Reading a nanobody interface, one mutant at a time

The most distinctive residue at this binding site is a tryptophan, second from last in the target's chain: a broad, flat, mostly nonpolar surface with other nonpolar residues and several charged ones around it. The target is a DUF1963 domain-containing protein from Bradyrhizobium, and the binder is a nanobody, which reaches it mainly through its three variable loops, CDR1, CDR2 and CDR3. Every structure and every effect on binding described here was computed by a structure prediction model scoring the interface; none was measured. Each mutant is compared with the best design so far, and residues are numbered in order along each chain.

Target sequence: MTPLMERLLERLQTGWRPKADEIDMRFPQRAMARWEFWPSRHASRPHMLIAGWPVDDDGAWPQFTEQVLWIDEDLEWALCEDGFWWL

Starting binder sequence: QVQLVETGGGLVQPGGSLKLSCAASGSISSFRLMGWYRQAPGKQRELVATMYSSGSTYSEDSVKGRFTISRDNAKNTVYLQMNSLKPEDTAVYYCNALSKERPLRSYWGQGTQVTVSS

The two are predicted to dock like this:
């Protein structure tokens, strides 16, 4: 987890909730055109993923994020172990 | 379908200025983000500056203070004012927009060349 991600998580844990224009643009700007939550039932570490199609991706199969660390209450973005995603 | 068209690139000497324009075929108020990326030969494309729908802006550290992003909603156009240009700013500059409405869509222009050289 990068220092930028740690800083965001720390602020969220204080009860702060960002508006879209308060998201630090130093995150790689990725977005899912279509997506759904995907429970991963790993034997030792169950967790939630996001499955979907990133914008600019014409692939036949959805891609999967790493573990979801935080989800925006309005579902406009998510922070996953692989970084930030607009939803 | 939205189209983005960049203009304003060209050849300029170090220390010079250019203003890029990105005209959209639809209303730019429908975008969550609109901004500029650049790609130099042999390098990955990098974010330069972007503007949120609110009007708030972001610029990369390497261009902060030298480049300014702005918009004209009536003309559905976003601008990049580039001052104090350096040879390392030489690249193809691309306009990009991300929609607000789902499914999210990303739109790219064709790019405009900026060359900073003595």

Does R32Q + Y52F + S106T hurt the binder's binding?
Prediction: Yes, it hurts binding badly, and the starting design remains the best so far. In that design Arg32 (CDR1) lies against the target's Trp86. Tyr52 (CDR2) packs on the target's Ala20, Asp21 and Met25 and hydrogen-bonds to the backbone of Ile23, while Ser106 (CDR3) packs on Val55. The model finds no reliable placement for the new side chains. Phe52 has no hydroxyl to replace the tyrosine's hydrogen bond, which may contribute, but three swaps came together and the blame can't be divided.

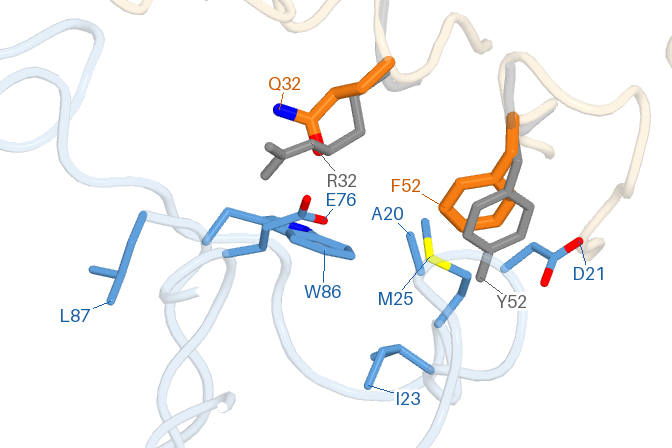
Close-up of R32Q and Y52F, with the variant laid onto the earlier design's pose: old side chains gray, new ones orange, and the target's residues, including Asp21, Ile23, Met25 and Trp86, blue. In every panel, a dashed line is a polar contact in that particular model; the discussion ignores those that don't recur across predictions.

Does P103E render the binder less effective at binding the target?
Prediction: Yes, much less effective, so Pro103 stays. This CDR3 proline packs on the target's Ala33, a small nonpolar residue. With glutamate there, the model no longer settles on a trustworthy pose. A likely reason is that a charged side chain gains nothing from a nonpolar neighbor.

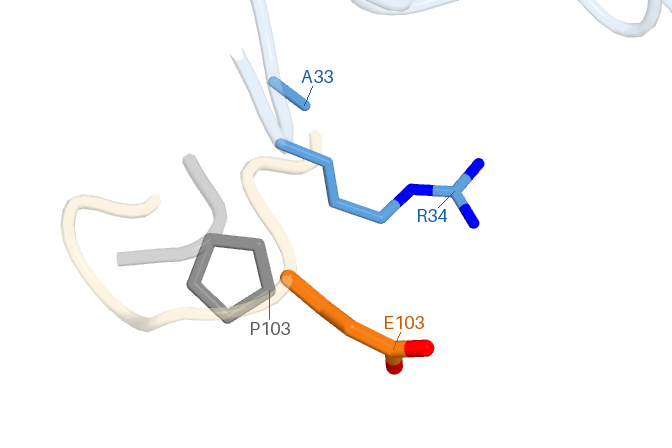
Close-up of P103E beside the target's Ala33 and Arg34.

How does the Y58L mutant bind the target compared with the best design so far?
Prediction: It binds more weakly, and Tyr58 is kept. Tyr58, in CDR2, packs on both Met25 and Arg26 of the target. Leu58 still packs on Arg26 but loses Met25. Leucine is smaller and has no aromatic ring, so it probably covers less of this surface.

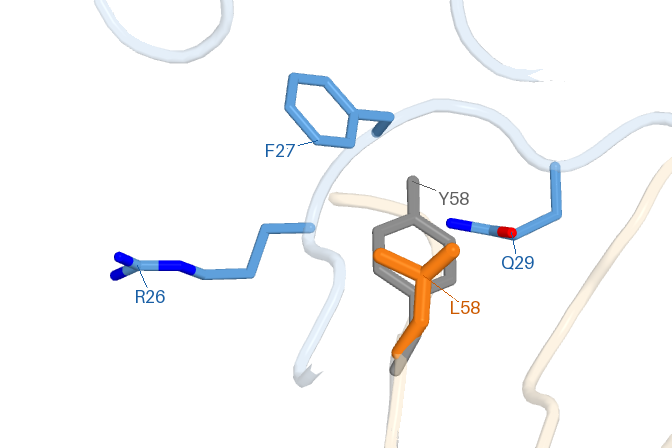
Close-up of Y58L, with the old binder laid onto the new pose, near the target's Arg26, Phe27 and Gln29.

Does R32W improve binding, or is it a liability?
Prediction: It's a serious liability, and Arg32 stays. Arg32 packs on the target's Trp86, and a tryptophan might seem a natural partner for another tryptophan. Yet the model can't place Trp32 with any certainty. The swap removes a positive charge as well as changing the shape, and losing that charge may be part of the cost.

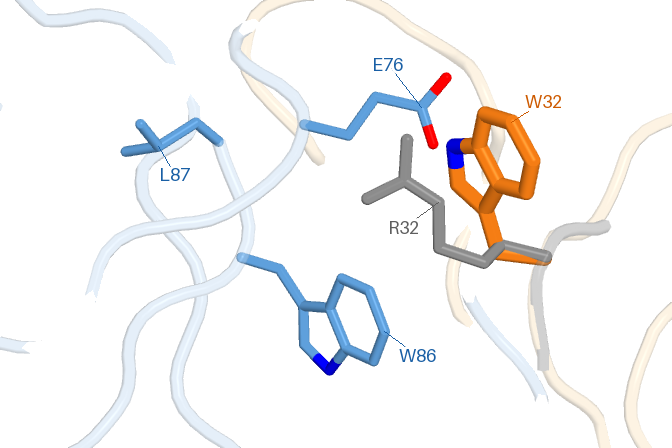
Close-up of R32W, with the variant laid onto the earlier design's pose, near the target's Glu76, Trp86 and Leu87.

Does L33F + S99T + R105K hurt the binder's binding?
Prediction: No, it helps, and all three swaps are carried forward. Leu33 (CDR1) packs on the target's Trp86; Phe33 packs on Trp86 and Met25, perhaps because its ring is larger. Position 99 has no lasting contact with the target before or after, and position 105 only grazes Val55 either way. Elsewhere, the binder's Trp108 loses a hydrogen bond to Asp56. Phe33 offers the only visible gain, but the trio was tested as a unit, so it can't be given the credit.

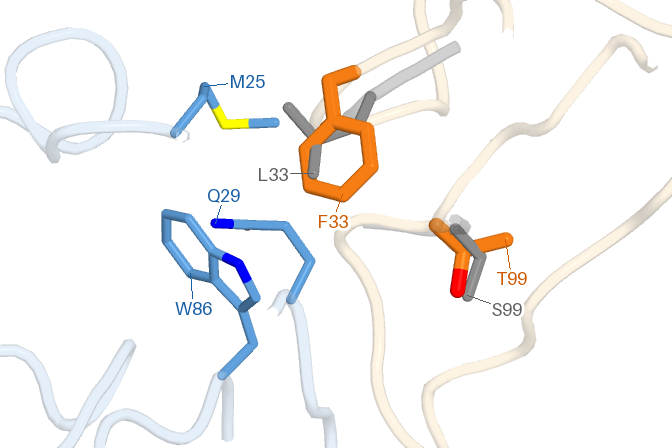
Close-up of L33F and S99T near the target's Met25, Gln29 and Trp86.

Does L98F + L104M render the binder less effective at binding the target?
Prediction: Yes, far less effective, so both CDR3 leucines remain. Leu98 packs on the target's Ala31 and Trp86. Leu104 packs on Trp86 and Leu87, and its backbone hydrogen-bonds with the backbone of Ala33. Neither replacement gets a dependable placement. Both are still nonpolar, so a loss of nonpolar character doesn't explain the drop; a poorer fit is possible, in one or both.

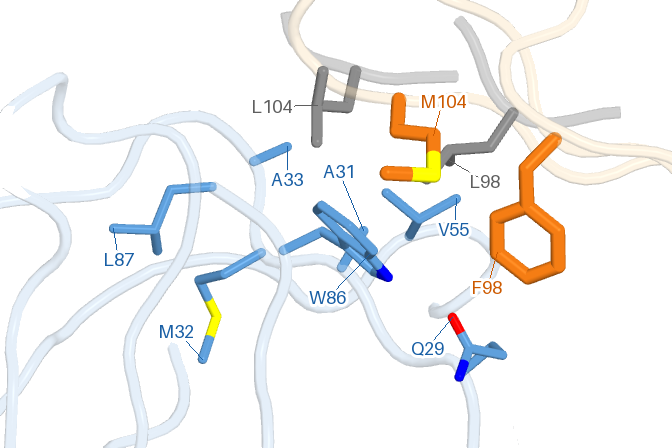
Close-up of L98F and L104M near the target's Ala31, Ala33, Val55, Trp86 and Leu87.

How does the F33R + E101Q + L104P mutant bind compared with the best design so far?
Prediction: It binds much more weakly, and none of the swaps is kept. Phe33 packs on the target's Met25 and Trp86, and Leu104 on Trp86 and Leu87, while Glu101 makes no steady contact. The model is unsure of the pose at all three positions after the change. Putting a charged arginine where a nonpolar ring sat is a plausible cost, though the mutant doesn't isolate it.

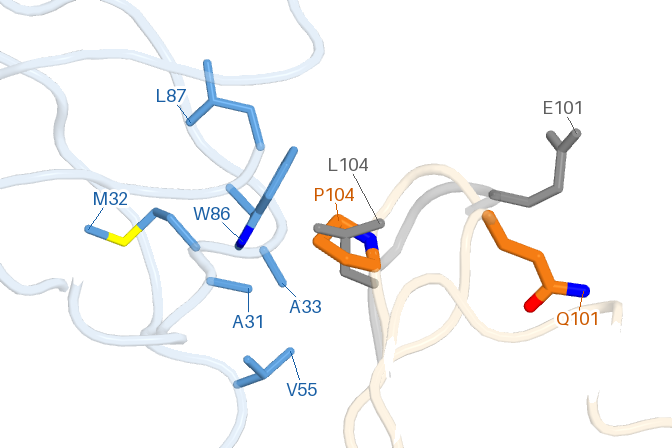
Close-up of E101Q and L104P near the target's Ala31, Ala33, Trp86 and Leu87.

Does F33L improve binding, or is it a liability?
Prediction: Neither; it's neutral, and Phe33 is left in place. Leu33 packs on the target's Met25 and Trp86, just as Phe33 does. Both side chains are nonpolar and probably serve equally well here. This also suggests that L33F alone doesn't account for the earlier gain of the trio.

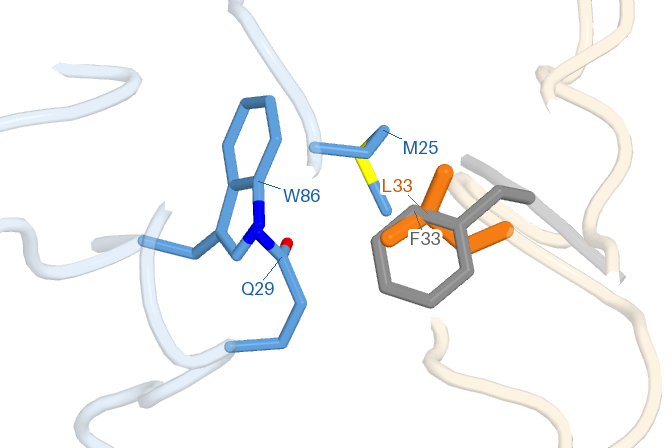
Close-up of F33L near the target's Met25, Gln29 and Trp86.

Does P103W hurt the binder's binding?
Prediction: Yes, it hurts binding badly, and Pro103 stays. The proline now only grazes the target's Ala33 and Arg34, whereas Trp103 packs on both and on Trp35. The binder's Lys100 also gains a hydrogen bond to the backbone of Leu87, and Leu104 gains packing on Ala31. In exchange, Tyr52 loses its hydrogen bond to the backbone of Ile23, Tyr58 loses Arg26, and Leu104 loses its backbone bond with Ala33. The bulky newcomer may be displacing its neighbors: more contact at one position isn't always a better interface.

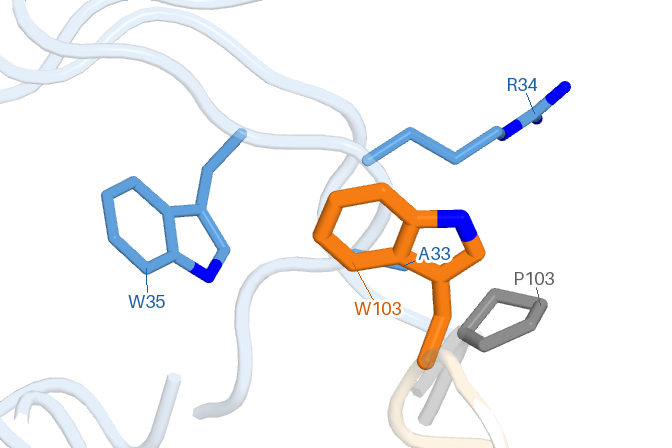
Close-up of P103W near the target's Ala33, Arg34 and Trp35.

Does L98W + R102V render the binder less effective at binding the target?
Prediction: Yes, far less effective, so Leu98 and Arg102 stay. Leu98 packs on the target's Ala31 and Trp86. Arg102 (CDR3) packs on Trp35 and hydrogen-bonds to the backbone of Leu75. Neither new side chain is placed with confidence. Valine's side chain can't form hydrogen bonds, which is a likely cost, but this pair alone can't show which swap matters more.

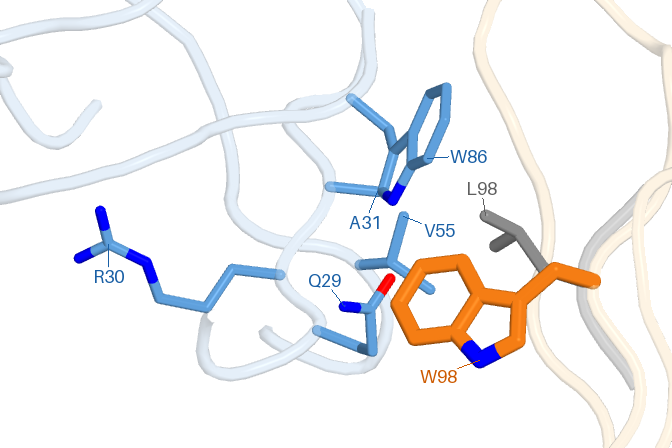
Close-up of L98W near the target's Gln29, Arg30, Ala31, Val55 and Trp86.

How does the R32H mutant bind compared with the best design so far?
Prediction: It binds more weakly, and Arg32 is kept. Arg32 forms a salt bridge with the target's Glu76 and packs on Trp86; His32 keeps only the packing. Histidine is mostly uncharged at neutral pH, so the lost salt bridge is a reasonable explanation. Other contacts shift too: Leu47 and Thr50 lose Met25 and Tyr52 loses Ala20, while Ser54 gains packing on Asp21, Leu98 gains Val55, and Arg102 gains a hydrogen bond to the backbone of Leu87.

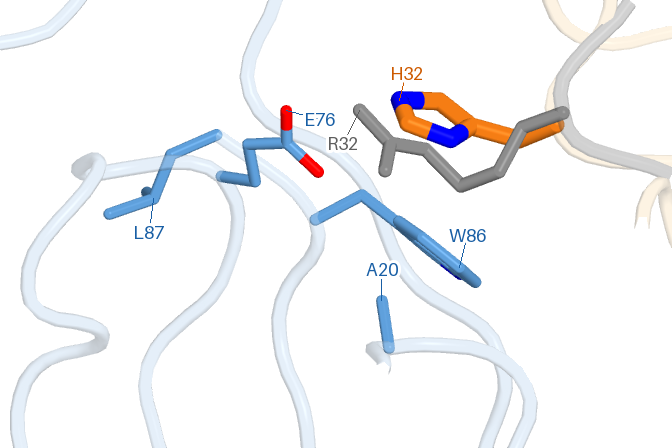
Close-up of R32H near the target's Ala20, Glu76, Trp86 and Leu87.

Does S56D + R102H + L104I improve binding, or is it a liability?
Prediction: It's a severe liability, and all three original residues stay. Ser56 (CDR2) packs on the target's Asp21 and hydrogen-bonds to it, Arg102 holds the backbone of Leu75, and Leu104 packs on Trp86 and Leu87. None of the replacements has a reliable pose. Asp56 would bring a negative charge close to the negative Asp21, a probable source of repulsion, but its share can't be separated from the others'.

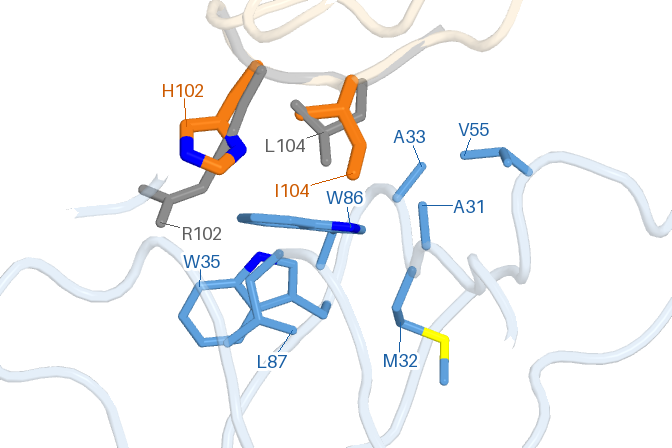
Close-up of R102H and L104I near the target's Ala33, Trp35, Trp86 and Leu87.

Does Y52W + P103L + S106K hurt the binder's binding?
Prediction: Yes, it hurts binding, and nothing is carried forward. Trp52 keeps the tyrosine's packing on the target's Ala20, Asp21, Met25 and Trp86 but loses the hydrogen bond to the backbone of Ile23. Leu103 just touches Arg34. Lys106 looks good by itself, with a salt bridge to Asp56, a hydrogen bond to the backbone of Gln29, and packing on Val55 and Asp56. Arg32 also gains a hydrogen bond to the backbone of Leu87, and Leu104 gains Ala31, but Tyr58 loses Arg26 and Leu104 its backbone bond with Ala33. The new charge pairing apparently doesn't cover the losses across the group.

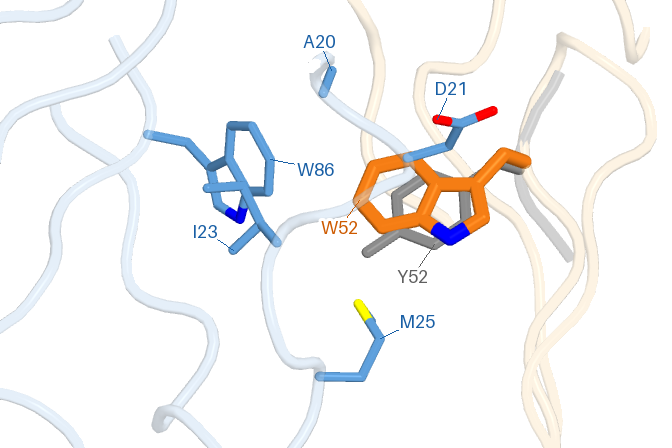
Close-up of Y52W near the target's Ala20, Asp21, Ile23, Met25 and Trp86.

Does T50S render the binder less effective at binding the target?
Prediction: No, more effective, and Ser50 is carried forward. Thr50 (CDR2) packs on the target's Met25, while the smaller Ser50 only brushes it. Ser54 gains packing on Asp21, but Phe33 loses Trp86, Leu47 loses Met25, and Tyr52 loses Ala20. On balance contacts are lost, so they don't explain the improvement. The swap was made alone, however, so the gain belongs to it.

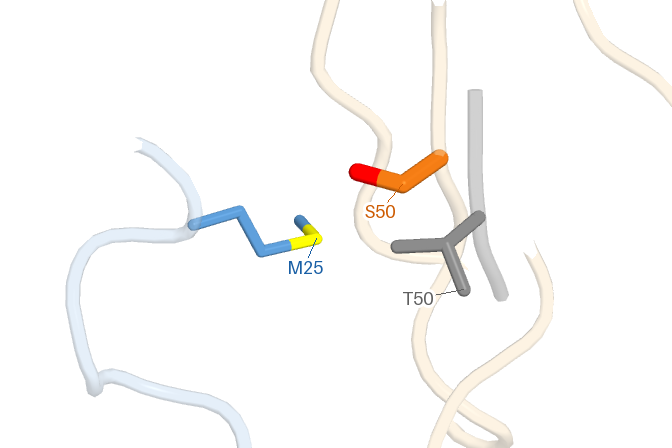
Close-up of T50S near the target's Met25.

How does the F33W + L104W mutant bind compared with the best design so far?
Prediction: It binds far more weakly, so Phe33 and Leu104 stay. Phe33 now packs on the target's Met25 and Gln29; Trp33 gives up Met25 for Arg30. Trp104 keeps Trp86 and Leu87, and adds Ala31, Val55 and a hydrogen bond to the backbone of Met32. Meanwhile Tyr52 loses Trp86 and Ser106 loses Val55. Two large side chains may be crowding the neighbors, though the pair can't be split.

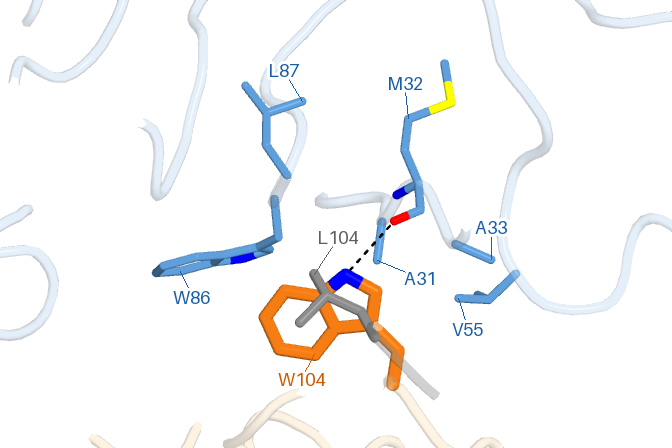
Close-up of L104W near the target's Ala31, Met32, Val55, Trp86 and Leu87.

Does L104M + S106V improve binding, or is it a liability?
Prediction: It's a major liability, and both original residues stay. Met104 keeps Leu104's packing on the target's Trp86 and Leu87 and adds Ala31, and Val106 still packs on Val55. The one listed loss is Leu98's packing on Ala31. Those contacts are too little changed to explain so large a drop.

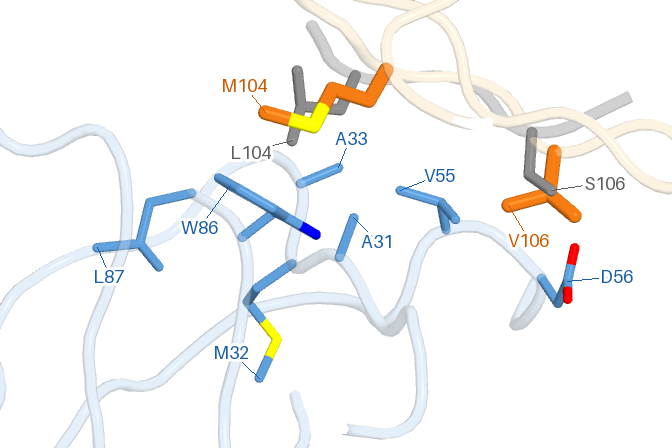
Close-up of L104M and S106V near the target's Ala31, Val55, Asp56, Trp86 and Leu87.

Does F33I + L98W hurt the binder's binding?
Prediction: No, it helps, and both swaps are carried forward. Ile33 packs on the target's Met25 and Gln29, as Phe33 did. Leu98 packed on Ala31 and Trp86; Trp98 leaves Trp86 but covers Gln29, Arg30, Ala31 and Val55, perhaps thanks to its larger aromatic surface. Arg32 gains a hydrogen bond to Gln29, Leu104 gains Ala31, and Ser106 trades its packing on Val55 for a hydrogen bond to Asp56. Tyr52 loses Trp86. The credit belongs to the pair.

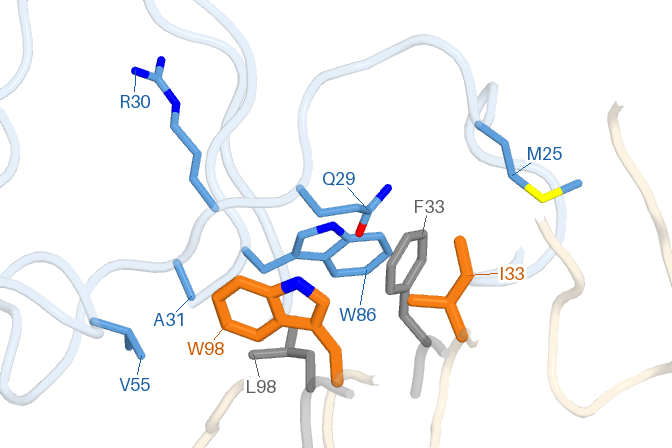
Close-up of F33I and L98W near the target's Met25, Gln29, Arg30, Ala31, Val55 and Trp86.

That last mutant is the overall best. It differs from the start by L33I + T50S + L98W + S99T + R105K, and it is predicted to bind far better than the starting design.

Final binder sequence: QVQLVETGGGLVQPGGSLKLSCAASGSISSFRIMGWYRQAPGKQRELVASMYSSGSTYSEDSVKGRFTISRDNAKNTVYLQMNSLKPEDTAVYYCNAWTKERPLKSYWGQGTQVTVSS

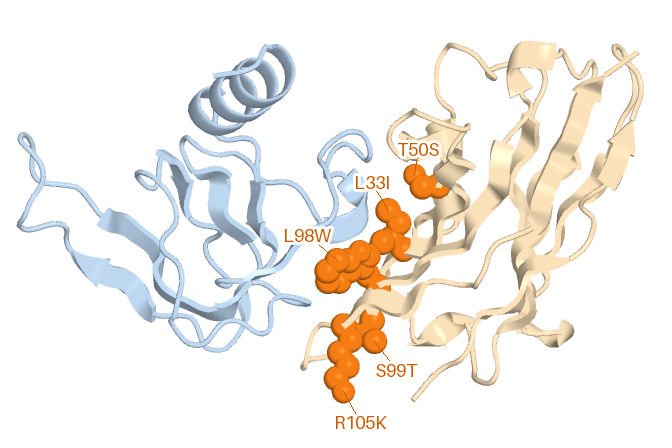
The whole final complex, with the target pale blue, the binder pale orange, and the side chains that differ from the start shown as orange spheres.

What does this target want from a binder? The predictions favor arginine at position 32, where it can rest on the target's Trp86 and pair with nearby polar or charged residues; glutamine, tryptophan and histidine all came out worse, the first only in a group. Position 33 favors a medium-sized nonpolar side chain: leucine and phenylalanine score alike, isoleucine sits in the best design, and arginine and tryptophan appear only in failed groups. In CDR2, the predictions favor serine at 50 and tyrosine at 58, and they suggest keeping Tyr52, whose ring packs while its side chain hydrogen-bonds to the backbone of Ile23. Aspartate at 56, near the target's Asp21, looks risky. In CDR3, tryptophan at 98 can work, since it fails alongside R102V but succeeds alongside F33I. Leu104 against Trp86 and Leu87, Arg102 reaching the backbone of Leu75, and Ser106 near Asp56 are best left alone, although their replacements were only ever tested in groups. Proline at 103 is the safest choice, as glutamate and tryptophan each cost a great deal alone. Above all, avoid adding bulk or charge just to gain a contact, because a gain at one position can come with losses at its neighbors.